Interviewer: What surface does this nanobody cover?

Designer: A patch of beta strands and adjoining loops on a bacterial WGR domain-containing protein, including the N-terminus of the chain shown. Nothing here rests on binding measurements: structures and outcomes alike are computed.

Interviewer: Here are the sequences, both numbered sequentially, without any antibody numbering scheme.

Target: MSQTIVKSTALFFKDGTSDKEYNAMIEEVAGGYLVNFAYGRRGNATSTGTKTTSPVTLDAAEKIYAKLVQEKTSKGYVPDGAGT

Starting nanobody: QVQLVESGGGSVQAGGSLRLSCAASGNTRSLIAMGWFRQGPGKEREGVASIVLAFGKAYYTDSVKGRFTISQDNAKNTIYLQMNSLKPEDTAMYFCAGIAREFVRLTAPSSYAYWGRGTQVTVSS

Folding the sequences together gives this model.
């Protein structure tokens, strides 16, 4: 399989009764890169989407990805960073 | 830490079907992707199928495309490999593996931090 996911992260928000998950990824495809996302309540079906209806450059994809991640982290989403 | 446990292996005649399961336990929220690798006698371990968990997006090696299907059960932290139209060449030890890193190359064993002990699949002519 030659498909490559260049970056991917999962972000979580839990506050009171809210228990949400947000995922973003950069995927390499023919002609460039896509920035895709998935979100929803944890344990339930997720909704998916894309910020890139057609492939873009890696530099553009990285900027879109970083903006998505920053927007979520500024709202209190955290990585599932139980590793530290 | 994450533990992966495979099941569902066995012996079957060519043309038959088997379904493998891999249950994950421990810090399963850290997993980004899971997949199946296999190693036949005297061969190197090779990727078979992988799934990016949050997106439900599956990838397959060419030799199994159209015959094998990877799937997931979100509620049980489990992935499956449905193997149809089995051939003697599919005989191998099958391993479940998991990725917890942000950067992901789905076909590279070095990207996978967690490994199961494997389950044997034997396909006789």

How do they meet?

Designer: The binder's CDR1 reaches target R42 and D80, its CDR2 lies across the strands around target M25 and N36, and its CDR3 runs along the N-terminal stretch. Every swap is in the binder, and each trial is compared with the incumbent, the best design so far.

Interviewer: The first trial is R29E/S30H/I32W/F55Y. What happens?

Designer: It is strongly disfavored by the calculation, and no reliable pose emerges. Originally, binder R29 and S30 engage target D80, I32 rests on target S8, and F55 covers target N23 through M25 and N36 through A38. Putting an acid near D80 or adding bulk could hurt, but the causes can't be separated.

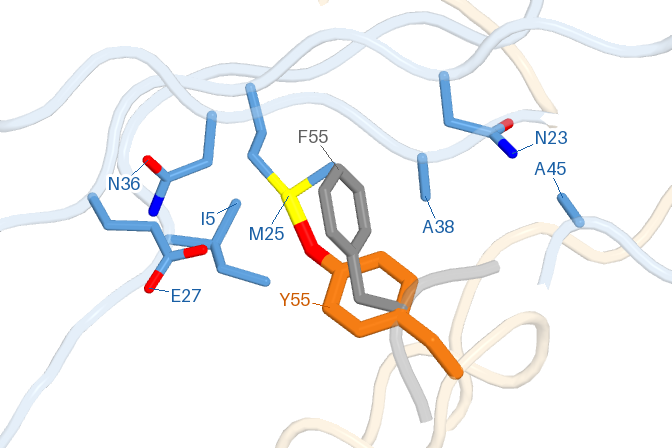
F55Y, with the old side chain gray, the new one orange and target residues including N23, M25 and N36 blue. Here and below, any dashes link polar atoms that lie close in one sampled model; the text counts only contacts that most of the models share.

Interviewer: What about E102G alone, in CDR3?

Designer: It is predicted to be harmless, with no gain, so the incumbent stays. The glutamate lies against target S8 and T9 and hydrogen-bonds to target Y65; glycine only grazes target I5. The pose shifts and binder L106 gains a backbone hydrogen bond with target Q3, perhaps offsetting the loss.

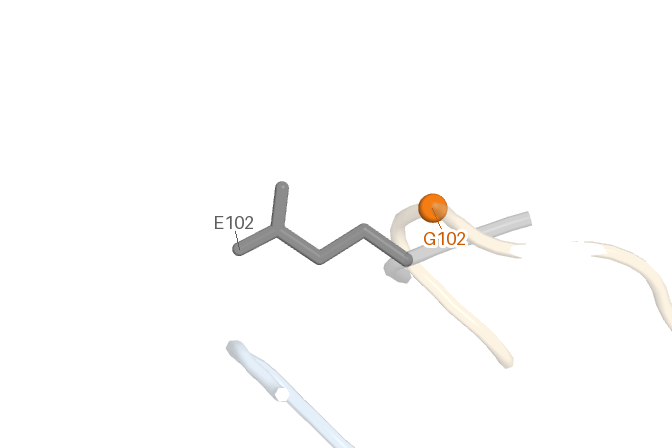
E102G, with the old binder laid onto the new pose and no target residue near enough to draw.

Interviewer: And A54T/Y59D/E102A/T107I?

Designer: Computed binding drops sharply, leaving no trustworthy pose. One suspect is Y59D, which replaces a ring that touches target M1 and Q3 and hydrogen-bonds to target E27 with an acid that could repel E27. The other swaps may contribute too.

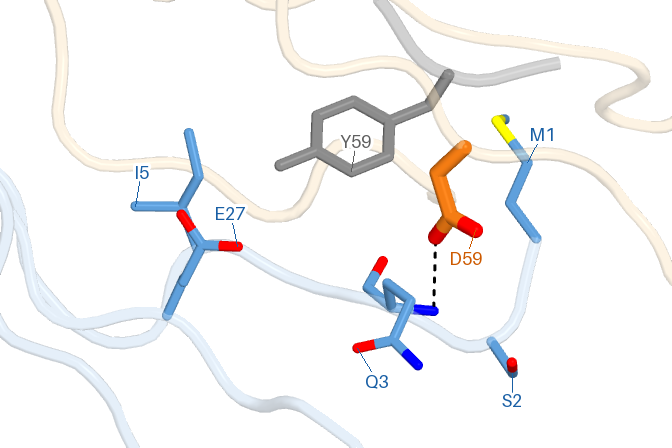
Y59D beside target M1, Q3 and E27.

Interviewer: How does T107Y fare?

Designer: Computed binding is essentially unchanged, and the swap is not kept. This CDR3 position trades contact with target M1 for contact with target S2, suggesting that the terminus has room for a ring but doesn't reward it.

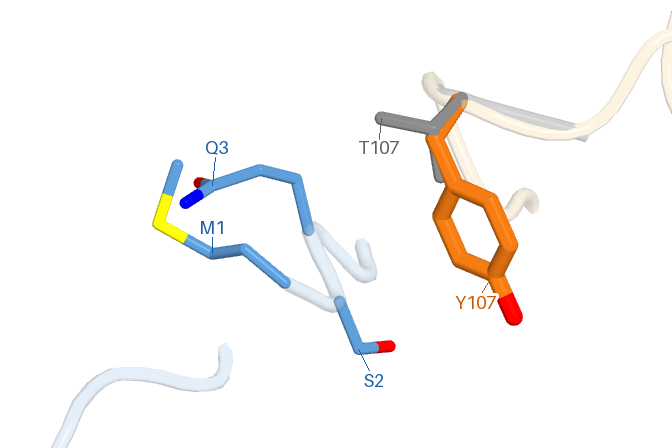
T107Y near target M1, S2 and Q3, with the old binder laid onto the new pose.

Interviewer: Next is V52L/E102G/F103R/V104F.

Designer: This outperforms the start in silico and becomes the incumbent. Binder L52 keeps target I5 and also reaches M25, while R103 takes over the contact with target V6. As the pose shifts, F104 rests on target I5, which valine only brushed, and hydrogen-bonds to its backbone; binder L106 pairs likewise with target Q3. Such strand-like pairing may explain the gain, although no single swap can claim it, and E102G alone is neutral.

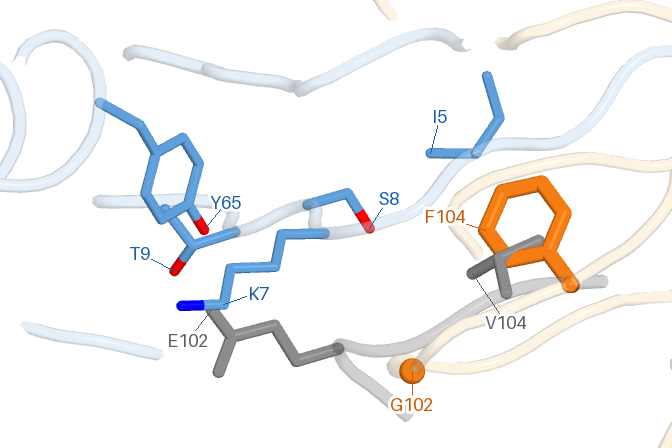
V104F and E102G with target I5, S8, T9 and Y65.

Interviewer: What does I99R do?

Designer: It is predicted to strengthen binding and is carried forward. Neither side chain at this CDR3 position holds a steady contact with the target. Elsewhere, binder Y59 gains packing on target E27, R101 on target A10 and R103 on target T4, so the effect may be indirect, through the loop's shape.

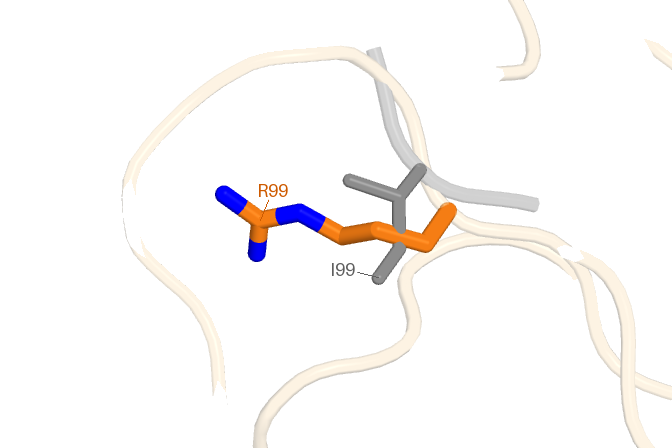
I99R, with no target residue close enough to draw.

Interviewer: And S30Q/R101W/G102V/F104Y?

Designer: That set is predicted to be very harmful, with no dependable pose to inspect. In the incumbent, binder R101 lies on target T9 and A10, and G102 and F104 sit by target I5. Remodelling them together might crowd CDR3, but that is conjecture.

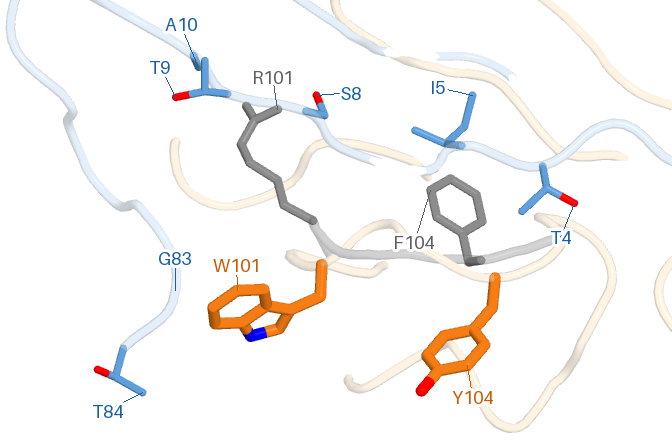
R101W and F104Y with target I5, S8, T9 and A10.

Interviewer: What about F104W by itself?

Designer: It underperforms badly in silico. Tryptophan keeps both the packing and the backbone bond with target I5. Binder R105 gains target T4, while R101 loses target A10. These small changes don't explain so large a fall; possibly the bigger ring fits the loop poorly.

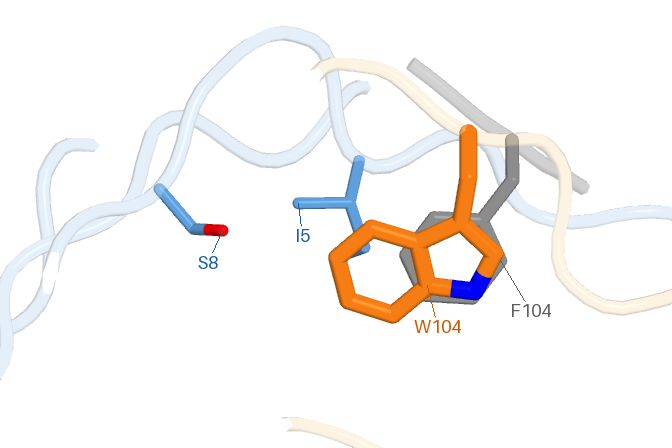
F104W next to target I5 and S8.

Interviewer: How about A54F/F104V/L106I/T107L?

Designer: The calculation neither favors nor disfavors it, so the incumbent stands. In CDR2, F54 extends from target N23 onto E21, A38, Y39 and T46. Binder V104 and I106 preserve their backbone bonds, but I106 loses target I5, L107 loses M1 and R101 loses A10. Gains and losses may cancel. The pairing evidently doesn't need a ring at binder position 104.

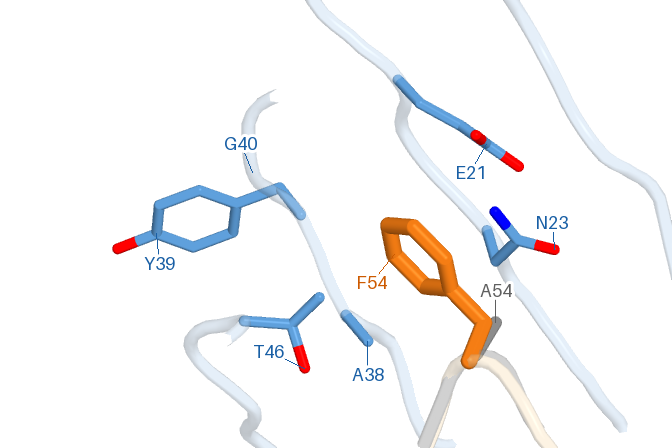
A54F among target E21, N23, A38, Y39 and T46.

Interviewer: And S111D?

Designer: Computed binding goes up, and the swap joins the incumbent. Neither serine nor aspartate at this CDR3 position steadily touches the target, so the contacts offer no explanation.

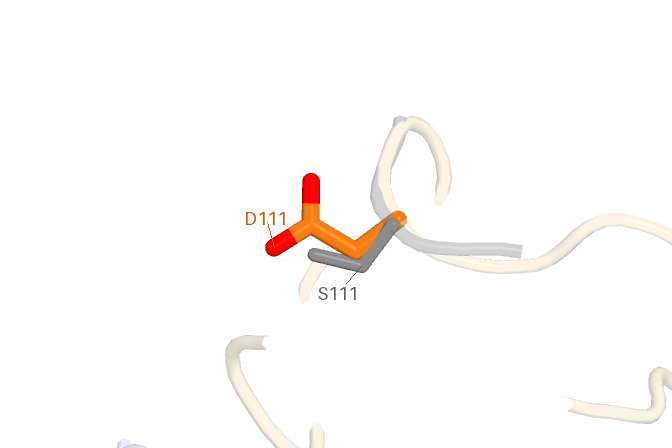
S111D, with no target residue within drawing range.

Interviewer: What comes of N27I/A54H/F55L/K57T?

Designer: It is predicted to weaken binding greatly. Binder H54 adds hydrogen bonds to target E21 and N23, but L55 no longer covers target N23 and A24. T57 gives up the lysine's salt bridge with target E27, and binder Y59 stops packing there. Position 27 of the binder makes no steady contact either way. The lost ring and charge pair plausibly outweigh the new bonds.

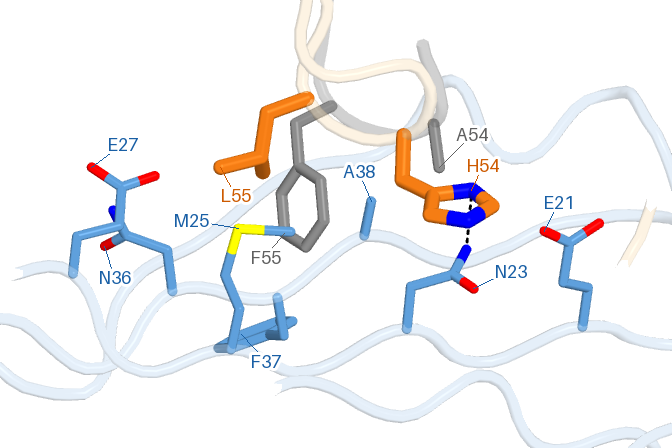
F55L and A54H with target E21, N23, M25, E27 and N36.

Interviewer: Now take I32L/A54I/A100G/T107S.

Designer: The calculation favors this set, making it the incumbent. Binder S107 touches target M1 and hydrogen-bonds to its backbone, where threonine bonded to target S2, and binder S50 also gains M1. I54 keeps target N23, L32 only skims the target, and G100 has no steady contact. Binder L52 loses target M25 and R101 loses T9. A snugger hold on the terminus may be the benefit, though no swap is isolated.

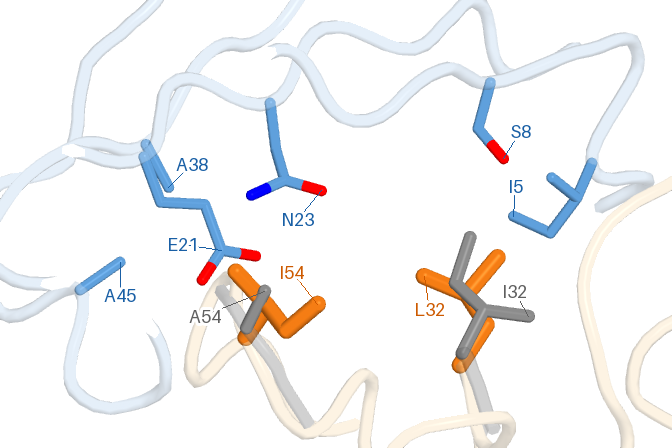
A54I and I32L with target I5, S8, N23 and A38.

Interviewer: What about R29L/I54L/L106E/S107A?

Designer: Computed binding falls steeply, and the pose becomes uncertain. L106E puts a charge where leucine lies against target Q3 and the nonpolar I5, while S107A removes the hydroxyl near target M1. Either might outweigh any relief from removing binder R29's positive charge beside target R42.

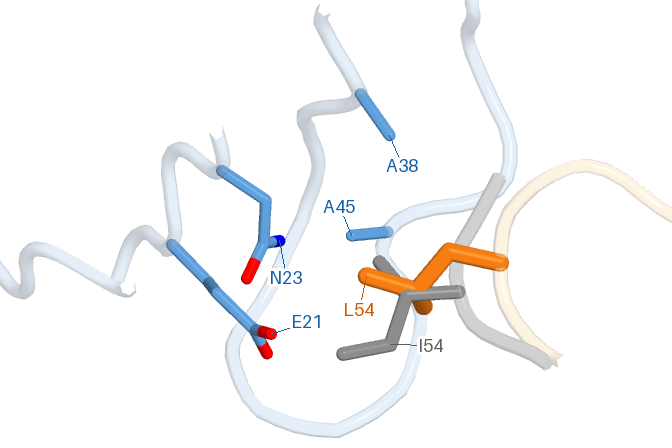
I54L near target E21, N23, A38 and A45.

Interviewer: And F55S/G102N/R105F/L106F?

Designer: This is heavily disfavored by the calculation and yields no credible pose. Serine could hardly cover the broad target patch around M25 and N36 as binder F55 does. The CDR3 swaps might also disturb the pairing with target Q3 and I5, so blame remains uncertain.

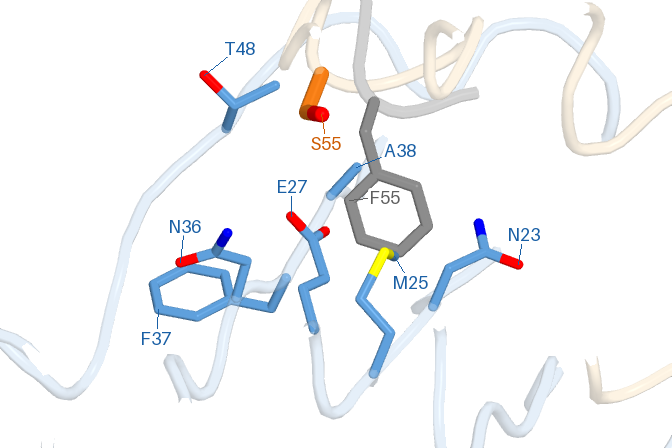
F55S over target N23, M25, N36, F37 and A38.

Interviewer: How does S107E do?

Designer: It underperforms the incumbent in silico. Glutamate touches target S2 but loses serine's hydrogen bond and packing with target M1. Binder S50 and Y59 lose M1 too, although L52 regains target M25. A small hydroxyl side chain seems better suited to holding the terminus in this design.

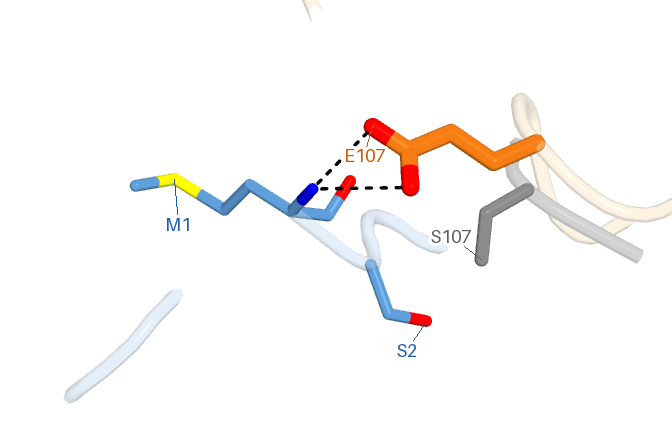
S107E beside target M1 and S2.

Interviewer: What of Y59W/R103H/L106P/S107F?

Designer: Together they are predicted to be severely harmful. Binder W59 merely brushes target E27, lacking tyrosine's hydrogen bond, H103 loses target T4, and F107 loses M1. P106, which has no backbone NH to donate, loses the pairing with target Q3 and the contact with I5. A few new CDR2 contacts apparently can't compensate for the loosened N-terminal stretch.

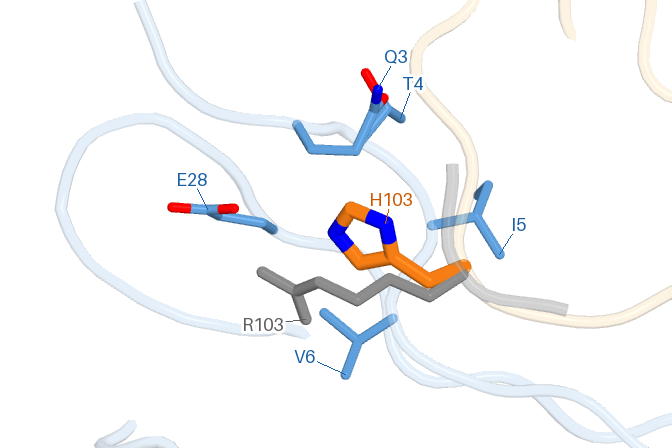
R103H with target Q3, T4, I5, V6 and E28.

Interviewer: And F104P?

Designer: The swap is predicted to weaken binding substantially. A backbone bond with target I5 survives, but the side-chain packing there goes. Binder Y59, R101 and R103 lose target M1, A10 and T4 respectively, while L52 gains M25. Proline's rigid ring may distort the loop where it meets the strand.

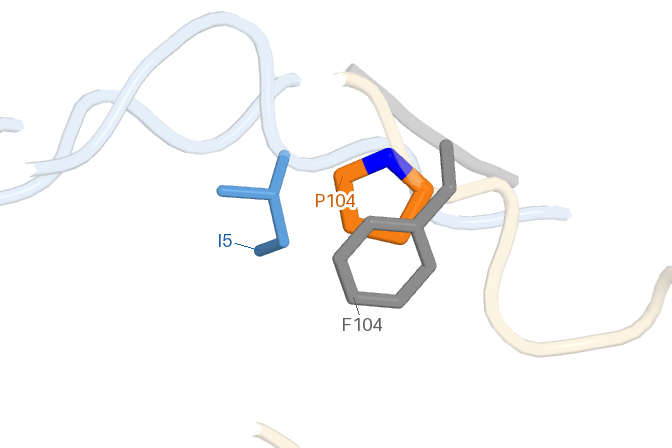
F104P against target I5.

Interviewer: Which design comes out best overall?

Designer: The one carrying I32L/V52L/A54I/I99R/A100G/E102G/F103R/V104F/T107S/S111D. It far outperforms the start in silico, and its interface is predicted with confidence.

Final nanobody: QVQLVESGGGSVQAGGSLRLSCAASGNTRSLLAMGWFRQGPGKEREGVASILLIFGKAYYTDSVKGRFTISQDNAKNTIYLQMNSLKPEDTAMYFCAGRGRGRFRLSAPSDYAYWGRGTQVTVSS

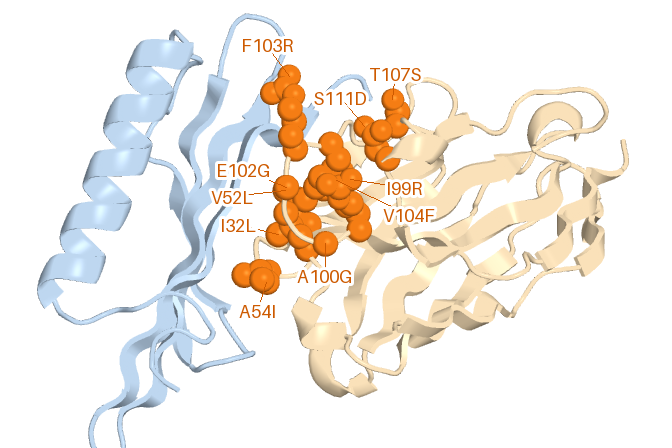
The whole final complex, with the target pale blue, the binder pale orange and side chains that differ from the start as orange spheres.

Interviewer: So what does this target want from a binder?

Designer: The predictions favor a CDR3 whose backbone pairs with target I5 and Q3 through binder positions 104 and 106. Moderately sized nonpolar side chains suit both, with phenylalanine and leucine in the best design. Beside them sit a small serine at 107 holding target M1, and arginines at 101 and 103 lying along the strands. R99 and D111 are predicted to help without steady target contact.

In CDR2, the favored design has L52 on target I5, I54 on target N23, and the F55 ring across the patch around target M25 and N36. Binder K57 and Y59 meet target E27 with a positive charge and a hydroxyl.

The predictions argue against tryptophan or proline at binder position 104 and glutamate at 107. Replacing F55, K57 or Y59, or putting a charge or proline at 106, also looks risky, though that evidence comes only from combined swaps.